Variants of an antibody Fv against a bacterial anti-sigma factor antagonist

The target was a bacterial anti-sigma factor antagonist: MQVQLEAYGHWQVIRVSGQIDSKTVGELRDFIDTELKPSQPVALELTDVPFMSSAGLRTLLTLQRKTQDMGVDLVLIGVADDIADTMKVTGFYQFFTVYDSLQAIPGA

The starting Fv, its heavy (H:) and light (L:) chains each numbered sequentially, was: VH: QITLKESGPTLVKPTQTLTLTCTVSGFSLTSYSVHWIRQPPGKALEWLGVITALDYKNYNAAFMSRLTITKDNSKNQVVLTMNNMDPVDTATYYCARLLGPGDAFDYWGQGTLVTVSS VL: DIQMTQSPSSLSASVGDRVTITCKASQDIEVGLAWYQQKPGKAPKLLIYDASTRATGVPDRFSGSGYGTDFTFTISSLQPEDIATYFCQQFYTAYYTFGQGTKLEIK

The two are predicted to dock like this:
């Protein structure tokens, strides 16, 4: 798994490539804990993520709750259709705001 | 206090349609999914399906041709409908809720035994 | 479907004994496994989730371990109130499946 920090307007963009599972999600969490500025919104760019496990999704939910507690938005970008379908039927989808691209974020 | 309670008929004849209602309290159906799970006497639990907070549905493939799950958020009710009942469908039927998404089932109804016989 | 196979199917032990039950998944489920206790005529009670995390209010004598396909549930010192059937369940996929259960009796 590779993780890169980018900027898009006021958004901290975290670009992830490779699968997100219990073996890799710790790298993502550690990156977020050390690299994020607490006052800026976060976009998680997932276009190059072909698979997410339940452990990966639970970690994303924890991250979303952390950003909520800090008063900043977290949004998901480019979630593959099969991953979105899994999120819907497992009950994760309702906790996230999802856009097809960074350009689709309102007011960006 | 989070509770779930199953209600409906305890005896159904073969070929008839079973309708069970799960009445929930202590949480909103607009926030949490509700699952149906059954247990034939002396056998393993079988997951039947789910209706989510946003009305997405997922069914066990073995039952999907005759199974429907619906809900009424304002009445706090989730309804299981299973067509063409057979004696092998005799089981205790539970409704249940997860701890949270992608977690295990921490909240279960007491269950209702449904017997399918002539 | 992910098949969950428990061993043994039944077990008899004395109060104070260490009891071990295993669960095997037909494919890698990472830590997506739970253990339940079910007493006769009652709904299942969650004991362990994420393979090793105790649910709230569950005594320390109950523990779980494992990753991937092989999982172990342990009662470190069996108590009389622990007479029950114990089930594993995978929640790695949205198509939940359960082990067939292990019936635990006190000698």
């Amino acid at each position: 798994m590779q993780v890169q920090l980018e900027a898009y307007g006021h958004w901290q963009v975290i670009r992830v490539s490779g699968q997100i599972d219990s073996k890799t999600v710790g790298e993502l969490r550690d990156f977020i804990d050390t690299e994020l500025k607490p006052s800026q919104p976060v976009a998680l760019e997932l276009t190059d993520v072909p698979f997410m496990s339940s452990a990966g999704l639970r970690t994303l939910l924890t991250l979303q709750r952390k950003t909520q507690d800090m008063g900043v938005d977290l949004v998901l970008i480019g979630v593959a259709d099969d991953i979105a379908d899994t999120m819907k039927v497992t009950g994760f989808y309702q906790f996230f705001t999802v856009y097809d691209s960074l350009q689709a974020i309102p007011g960006a | 206090q989070i509770t779930l309670k199953e209600s409906g008929p305890t005896l159904v004849k073969p070929t008839q349609t079973l309708t069970l209602t799960c009445t929930v309290s202590g949480f909103s159906l607009t926030s949490y999914s509700v699952h149906w799970i059954r247990q034939p006497p002396g056998k393993a639990l079988e997951w039947l399906g789910v209706i989510t907070a946003l009305d997405y549905k997922n069914y066990n493939a073995a039952f999907m041709s005759r199974l429907t799950i619906t809900k009424d958020n304002s009445k706090n009710q989730v309804v299981l409908t299973m067509n063409n009942m057979d004696p092998v469908d005799t089981a205790t039927y539970y409704c249940a809720r997860l701890l949270g998404p992608g977690d295990a089932f921490d909240y279960w109804g007491q269950g209702t035994l449904v017997t399918v016989s002539s | 479907d992910i098949q969950m196979t428990q061993s043994p199917s039944s077990l008899s032990a004395s109060v104070g004994d260490r009891v071990t039950i295993t669960c095997k998944a037909s494919q890698d489920i990472e830590v997506g496994l739970a253990w339940y206790q079910q007493k006769p005529g009652k709904a299942p009670k969650l004991l362990i989730y994420d393979a090793s995390t105790r649910a709230t209010g569950v005594p320390d004598r109950f523990s779980g371990s494992g990753y991937g396909t092989d999982f172990t549930f342990t009662i470190s010192s069996l108590q009389p109130e622990d007479i029950a059937t114990y089930f594993c369940q995978q929640f790695y996929t949205a198509y939940y499946t359960f082990g067939q259960g292990t019936k635990l009796e006190i000698k």

All structures and binding effects were predicted from modelled interfaces, and none was measured.

In the first trial, the H:Gly102Trp mutation decreased the binder's predicted affinity for the target. The glycine, in CDR-H3, had formed a hydrogen bond through its backbone to Arg58 of the target, whereas the tryptophan variant could not be placed with confidence. A large indole ring probably found no room where the loop approached the target so closely.

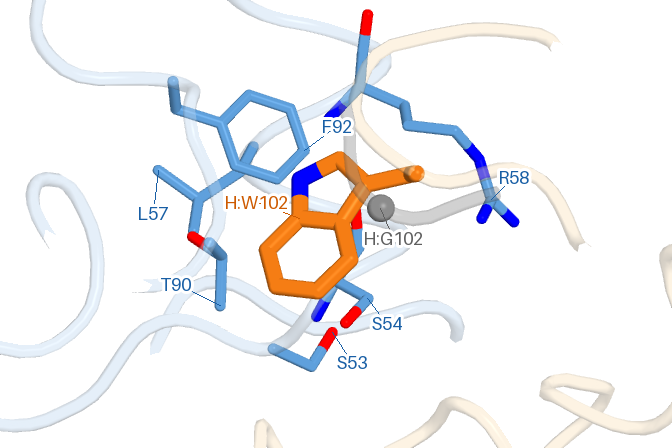
H:Gly102Trp overlaid on the earlier pose near target Ser54, Arg58 and Phe92, with the old residue in gray, the new in orange and the target's in blue. These views use one predicted model apiece and draw its polar contacts as dashes; the text goes by what most predictions agree on, which may be fewer bonds.

With L:Gly32Leu/L:Tyr92Asn, the complex was predicted to form more readily, and this variant became the baseline. The CDR-L1 glycine had made no lasting contact, but the leucine lay against Ser54 and Ala55 in a target helix. In CDR-L3, the tyrosine had only grazed target Phe51, Ser53 and Ser54, and the asparagine remained marginally in touch with the serines. Filling empty space with a nonpolar side chain was a plausible source of the gain, although neither mutation was tested alone.

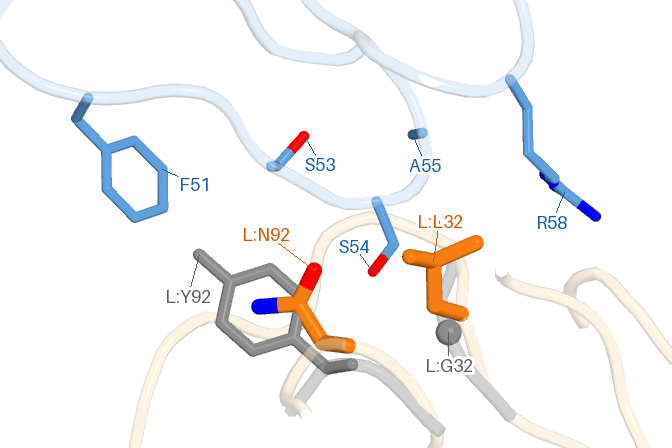
L:Gly32Leu/L:Tyr92Asn beside target Phe51, Ser53, Ser54 and Ala55.

Engineered into the baseline, H:Tyr56Trp greatly loosened predicted binding. The CDR-H2 tyrosine had rested against target Lys88, and the tryptophan reached Asp85 and Val89 as well. The contacts did not explain the loss, but the trial showed that touching more of the target need not improve a design.

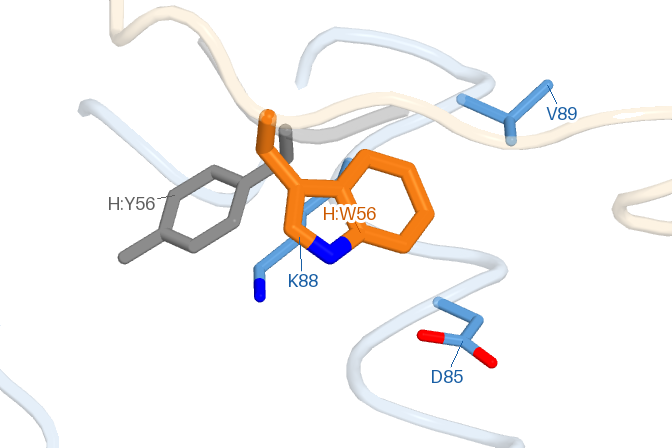
H:Tyr56Trp near target Asp85, Lys88 and Val89, with the earlier binder overlaid on the new pose.

The H:Thr30Gln/H:Pro101Trp change sharply decreased computed affinity. The CDR-H1 threonine had scarcely reached target Gln94, while the CDR-H3 proline had sat against target Phe92 and Phe95. No reliable binding arrangement emerged for the variant. Proline both restrains a loop and offers a compact nonpolar surface to aromatic rings, so its replacement was the likelier cause, though the two effects were not separated.

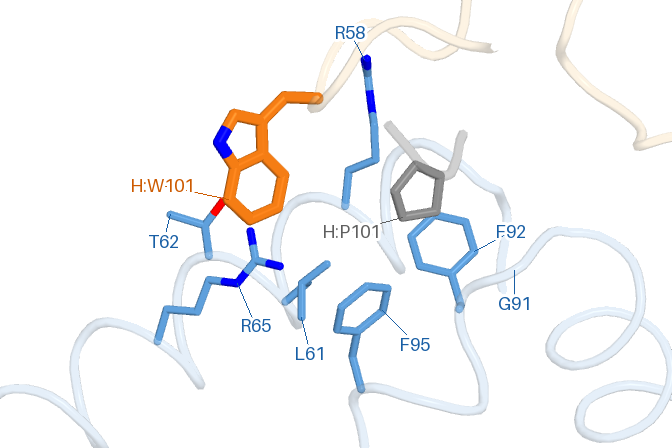
H:Pro101Trp superimposed on the earlier pose near target Gly91, Phe92 and Phe95.

When the binder underwent H:Ser31Thr/H:Gly102Pro, its complex was expected to form far less readily. Both original residues had made hydrogen bonds through their backbones, the CDR-H1 serine to target Gln94 and the glycine to target Arg58, and after the change the binder's position was uncertain. Threonine adds a branch next to the backbone and proline restricts backbone angles, so either could have disturbed these bonds.

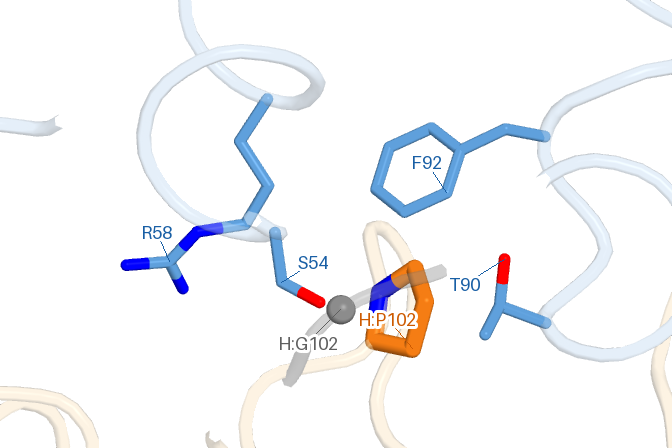
H:Gly102Pro laid onto the earlier pose beside target Ser54, Arg58, Thr90 and Phe92.

Introduced into the baseline, L:Glu30Gln/L:Asn92Leu markedly loosened modelled binding. The CDR-L1 glutamate had hydrogen-bonded to target Ser22 and Ser53 and to the Ser22 backbone, despite lying near the like charge of target Asp21, while the asparagine had made only slight contact. Glutamine would have removed that repulsion, yet the variant had no well-defined placement. The carboxylate may have been worth more as a hydrogen-bond acceptor than it cost in repulsion, or leucine may have suited the nearby serines poorly.

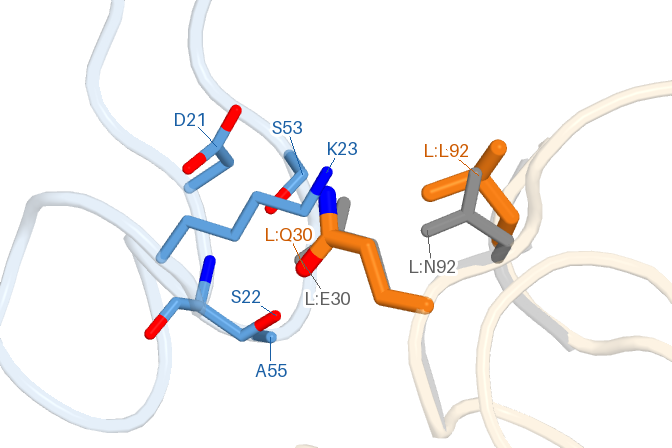
L:Glu30Gln/L:Asn92Leu overlaid on the earlier pose near target Asp21, Ser22 and Ser53.

The H:Leu54Glu/L:Glu30Asp pair greatly decreased predicted affinity. The CDR-H2 leucine had leaned on target Gln94 and the light-chain glutamate had engaged target Ser22 and Ser53, but the new contacts could not be assigned reliably. Aspartate keeps the charge with one methylene less, and may have fallen short of the serines. Exchanging a nonpolar contact for a charge at H:54 could also have contributed.

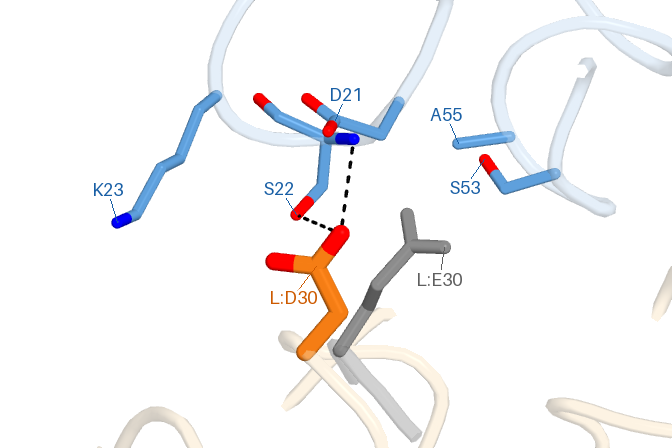
L:Glu30Asp with target Asp21, Ser22, Lys23 and Ser53.

A binder carrying L:Val31Tyr was predicted to form its complex more readily, and the mutation was carried forward. The CDR-L1 valine had lacked a steady partner, whereas the tyrosine packed against target Ser22 and Ala55. The longer aromatic side chain apparently spanned a gap that valine could not, presenting a broad surface to two small residues.

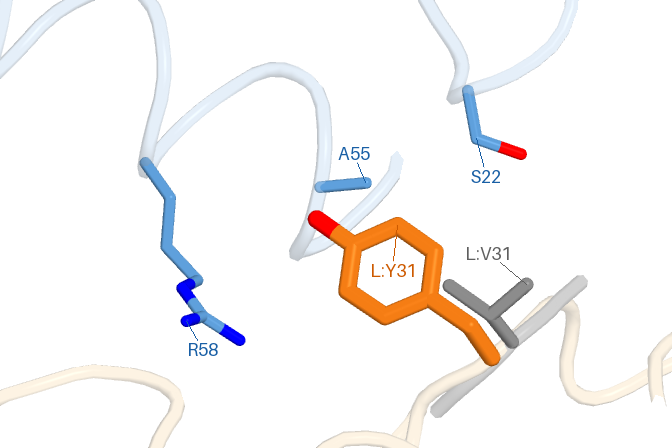
L:Val31Tyr beside target Ser22, Ala55 and Arg58.

Engineered into this new baseline, H:Leu99Phe severely weakened computed binding. The CDR-H3 leucine had made no persistent contact with the target, yet the phenylalanine variant lacked a dependable binding orientation. Direct contacts therefore offered no explanation, although the leucine may have supported the shape of the loop.

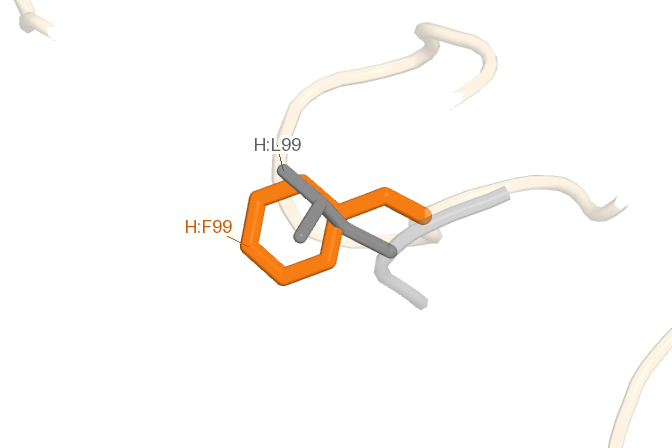
H:Leu99Phe laid onto the earlier pose, with no target residue close enough to be drawn.

The H:Leu54Arg change lowered the expected affinity. Leucine had packed against target Gln94, which arginine only brushed. Elsewhere, H:Trp47 and H:Val50 came against target Val89 and H:Leu98 against target Thr90, while H:Thr52 lost its packing with Val89 and L:Glu30 its packing with target Ser22. The long, charged side chain seemed to shift the interface, with the new contacts failing to compensate.

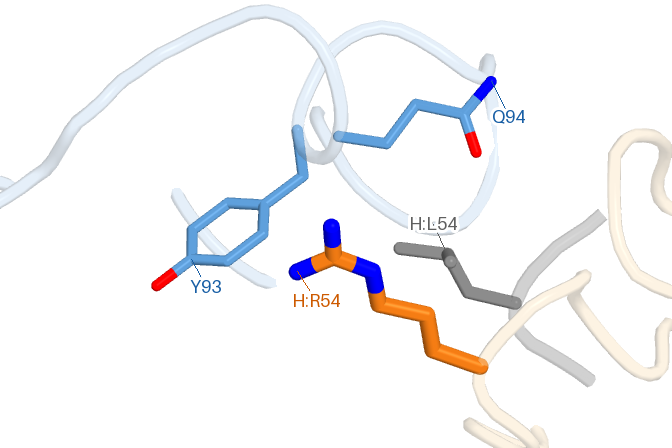
H:Leu54Arg near target Tyr93 and Gln94.

With H:Leu54Ile, the complex was predicted to form less readily. Isoleucine met target Tyr93 in place of Gln94, and L:Glu30 again ceased to pack against target Ser22. Because the two side chains are similar in size and hydrophobicity but branch at different carbons, the result suggested that shape mattered here.

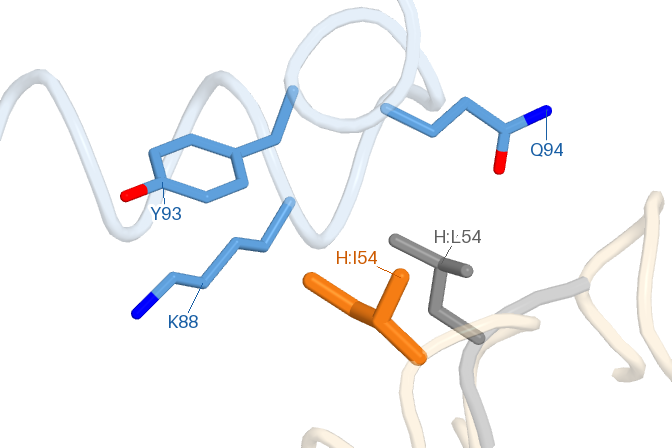
H:Leu54Ile near target Lys88, Tyr93 and Gln94.

Added to the baseline, H:Asp103Glu/L:Phe91Tyr tightened predicted binding, and both mutations were retained. The CDR-H3 aspartate had formed a salt bridge with target Arg58, which the glutamate hardly contacted. In CDR-L3, tyrosine skimmed target Ser54 and Arg58 as phenylalanine had, but neighbouring L:Asn92 gained a hydrogen bond to the Ser54 backbone. A small adjustment of that loop may have outweighed the lost salt bridge, although the gain could not be assigned to either mutation.

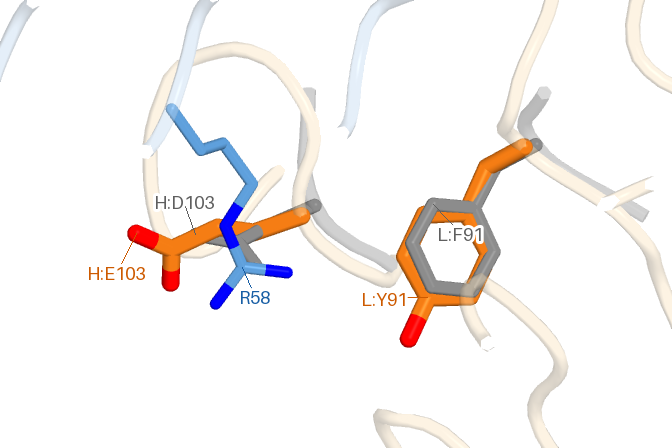
H:Asp103Glu/L:Phe91Tyr with target Arg58.

The H:Tyr56Leu/L:Tyr91Arg change reduced modelled affinity far below that of the updated baseline. The heavy-chain tyrosine had lain against target Lys88 and the light-chain tyrosine at the margin of target Ser54 and Arg58. Without them, no convincing complex was obtained. Leucine may have been a poor substitute for a flat ring beside the lysine, and the new arginine may have been repelled by Arg58.

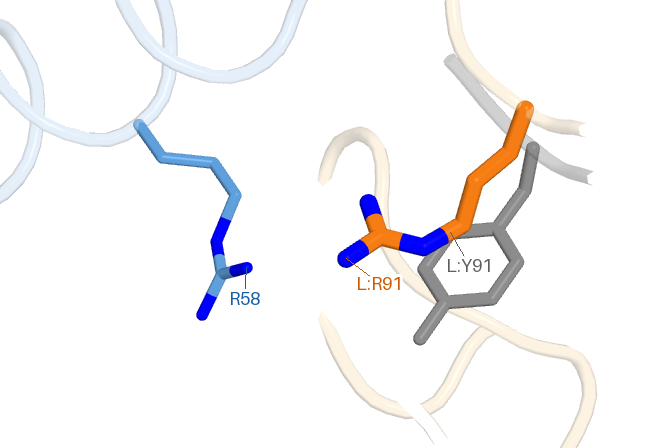
L:Tyr91Arg beside target Arg58.

After H:Thr52Trp/H:Ala53Tyr in CDR-H2, the complex was expected to form less readily. Threonine had packed against target Val89, and tryptophan added Thr90, Gly91 and a hydrogen bond to the Val89 backbone. Alanine had scarcely met target Gln94, whereas tyrosine lay against Gln94 and Phe95, and both its backbone and that of H:Leu54 bonded to Gln94. The light chain, however, lost the salt bridge from L:Asp28 to target Lys23, the packing of L:Glu30 against target Ala55 and the bond from L:Asn92 to target Ser54. Added bulk on one side had perhaps tilted the other side away.

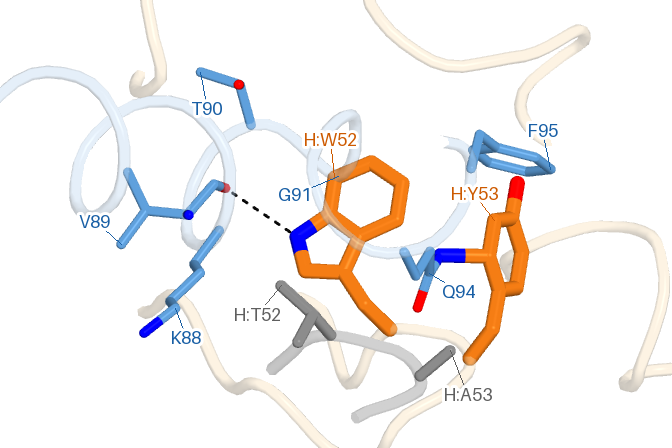
H:Thr52Trp/H:Ala53Tyr with target Val89, Thr90, Gly91, Gln94 and Phe95.

Placed in the baseline, H:Gly102Val greatly loosened predicted binding. Glycine had supplied the backbone hydrogen bond to target Arg58, and with valine the binder took up no clear position. The branched side chain may have crowded the target or prevented the loop from adopting the necessary conformation.

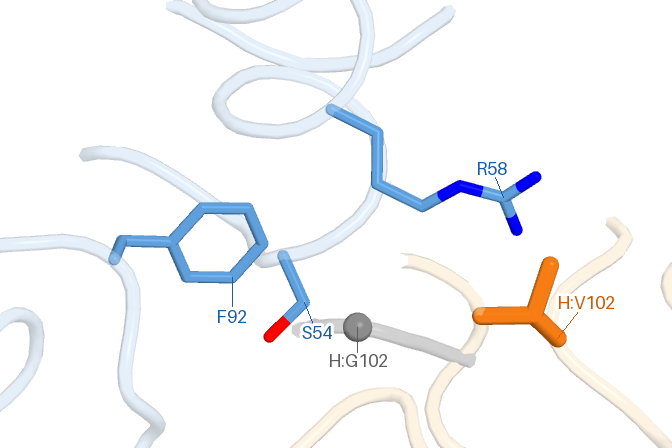
H:Gly102Val overlaid on the earlier pose near target Ser54, Arg58 and Phe92.

The H:Gly102Ser mutation steeply decreased computed affinity. The modelled complex was too uncertain to show whether the bond to target Arg58 survived. That even a small polar residue was disfavoured, like tryptophan and valine, suggested that the site needed either the absence of a side chain or backbone angles readily available only to glycine.

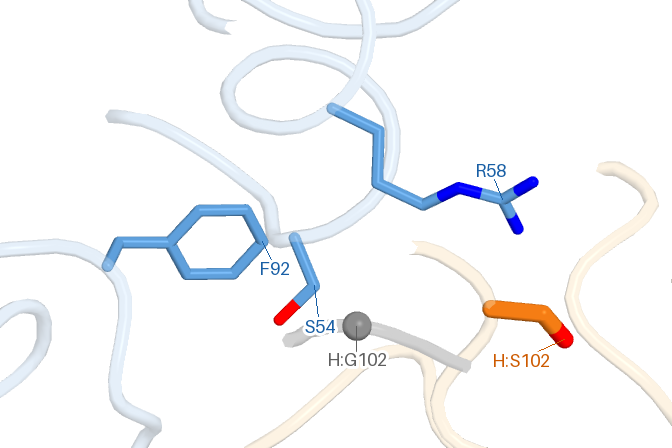
H:Gly102Ser overlaid on the earlier pose near target Ser54, Arg58 and Phe92.

The best design carried H:Asp103Glu/L:Val31Tyr/L:Gly32Leu/L:Phe91Tyr/L:Tyr92Asn. It was predicted to bind far better than the starting Fv, and its interface was modelled with confidence.

Its sequence was: VH: QITLKESGPTLVKPTQTLTLTCTVSGFSLTSYSVHWIRQPPGKALEWLGVITALDYKNYNAAFMSRLTITKDNSKNQVVLTMNNMDPVDTATYYCARLLGPGEAFDYWGQGTLVTVSS VL: DIQMTQSPSSLSASVGDRVTITCKASQDIEYLLAWYQQKPGKAPKLLIYDASTRATGVPDRFSGSGYGTDFTFTISSLQPEDIATYFCQQYNTAYYTFGQGTKLEIK

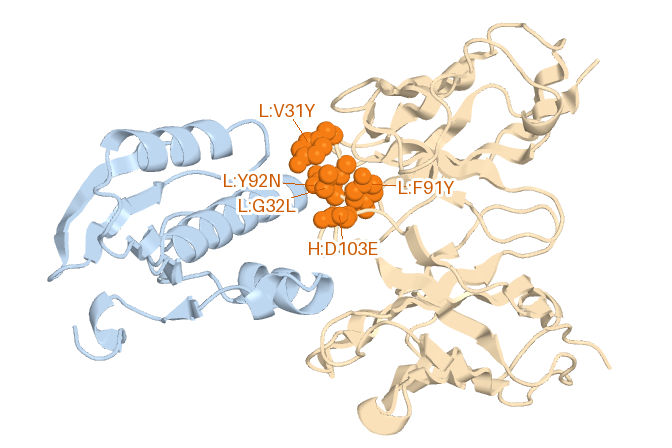
The final complex, with the target in pale blue, the binder in pale orange and side chains that differ from the start as orange spheres.

Taken together, the predictions favoured a binder that held two regions of the target at once. On the light chain, they favoured an aromatic residue at L:31 and a nonpolar one at L:32 to cover target Ser22, Ser54 and Ala55. Around these lay hydrogen bonds from L:Glu30, L:Asn92 and the framework residue L:Tyr67, and salt bridges from L:Asp28 to target Lys23 and from L:Asp50 to target Arg58. The evidence for L:Leu32 with L:Asn92, and for H:Glu103 with L:Tyr91, applied only to each pair.

On the heavy chain, the predictions favoured keeping glycine at H:102 beside target Arg58, leucine at H:54 against target Gln94 and tyrosine at H:56 against target Lys88, along with leucine at H:99. The best design also kept compact residues elsewhere, with H:Pro101 against target Gly91, Phe92 and Phe95, H:Thr52 and H:Asn58 against target Val89, and the H:Ser31 backbone bonded to Gln94. The changes to avoid were a side chain at H:102, extra aromatic bulk in CDR-H2 or CDR-H3 and, on the evidence of paired mutations only, shortening or neutralising L:Glu30. Additional heavy-chain contacts brought no predicted benefit when they came with losses on the light chain.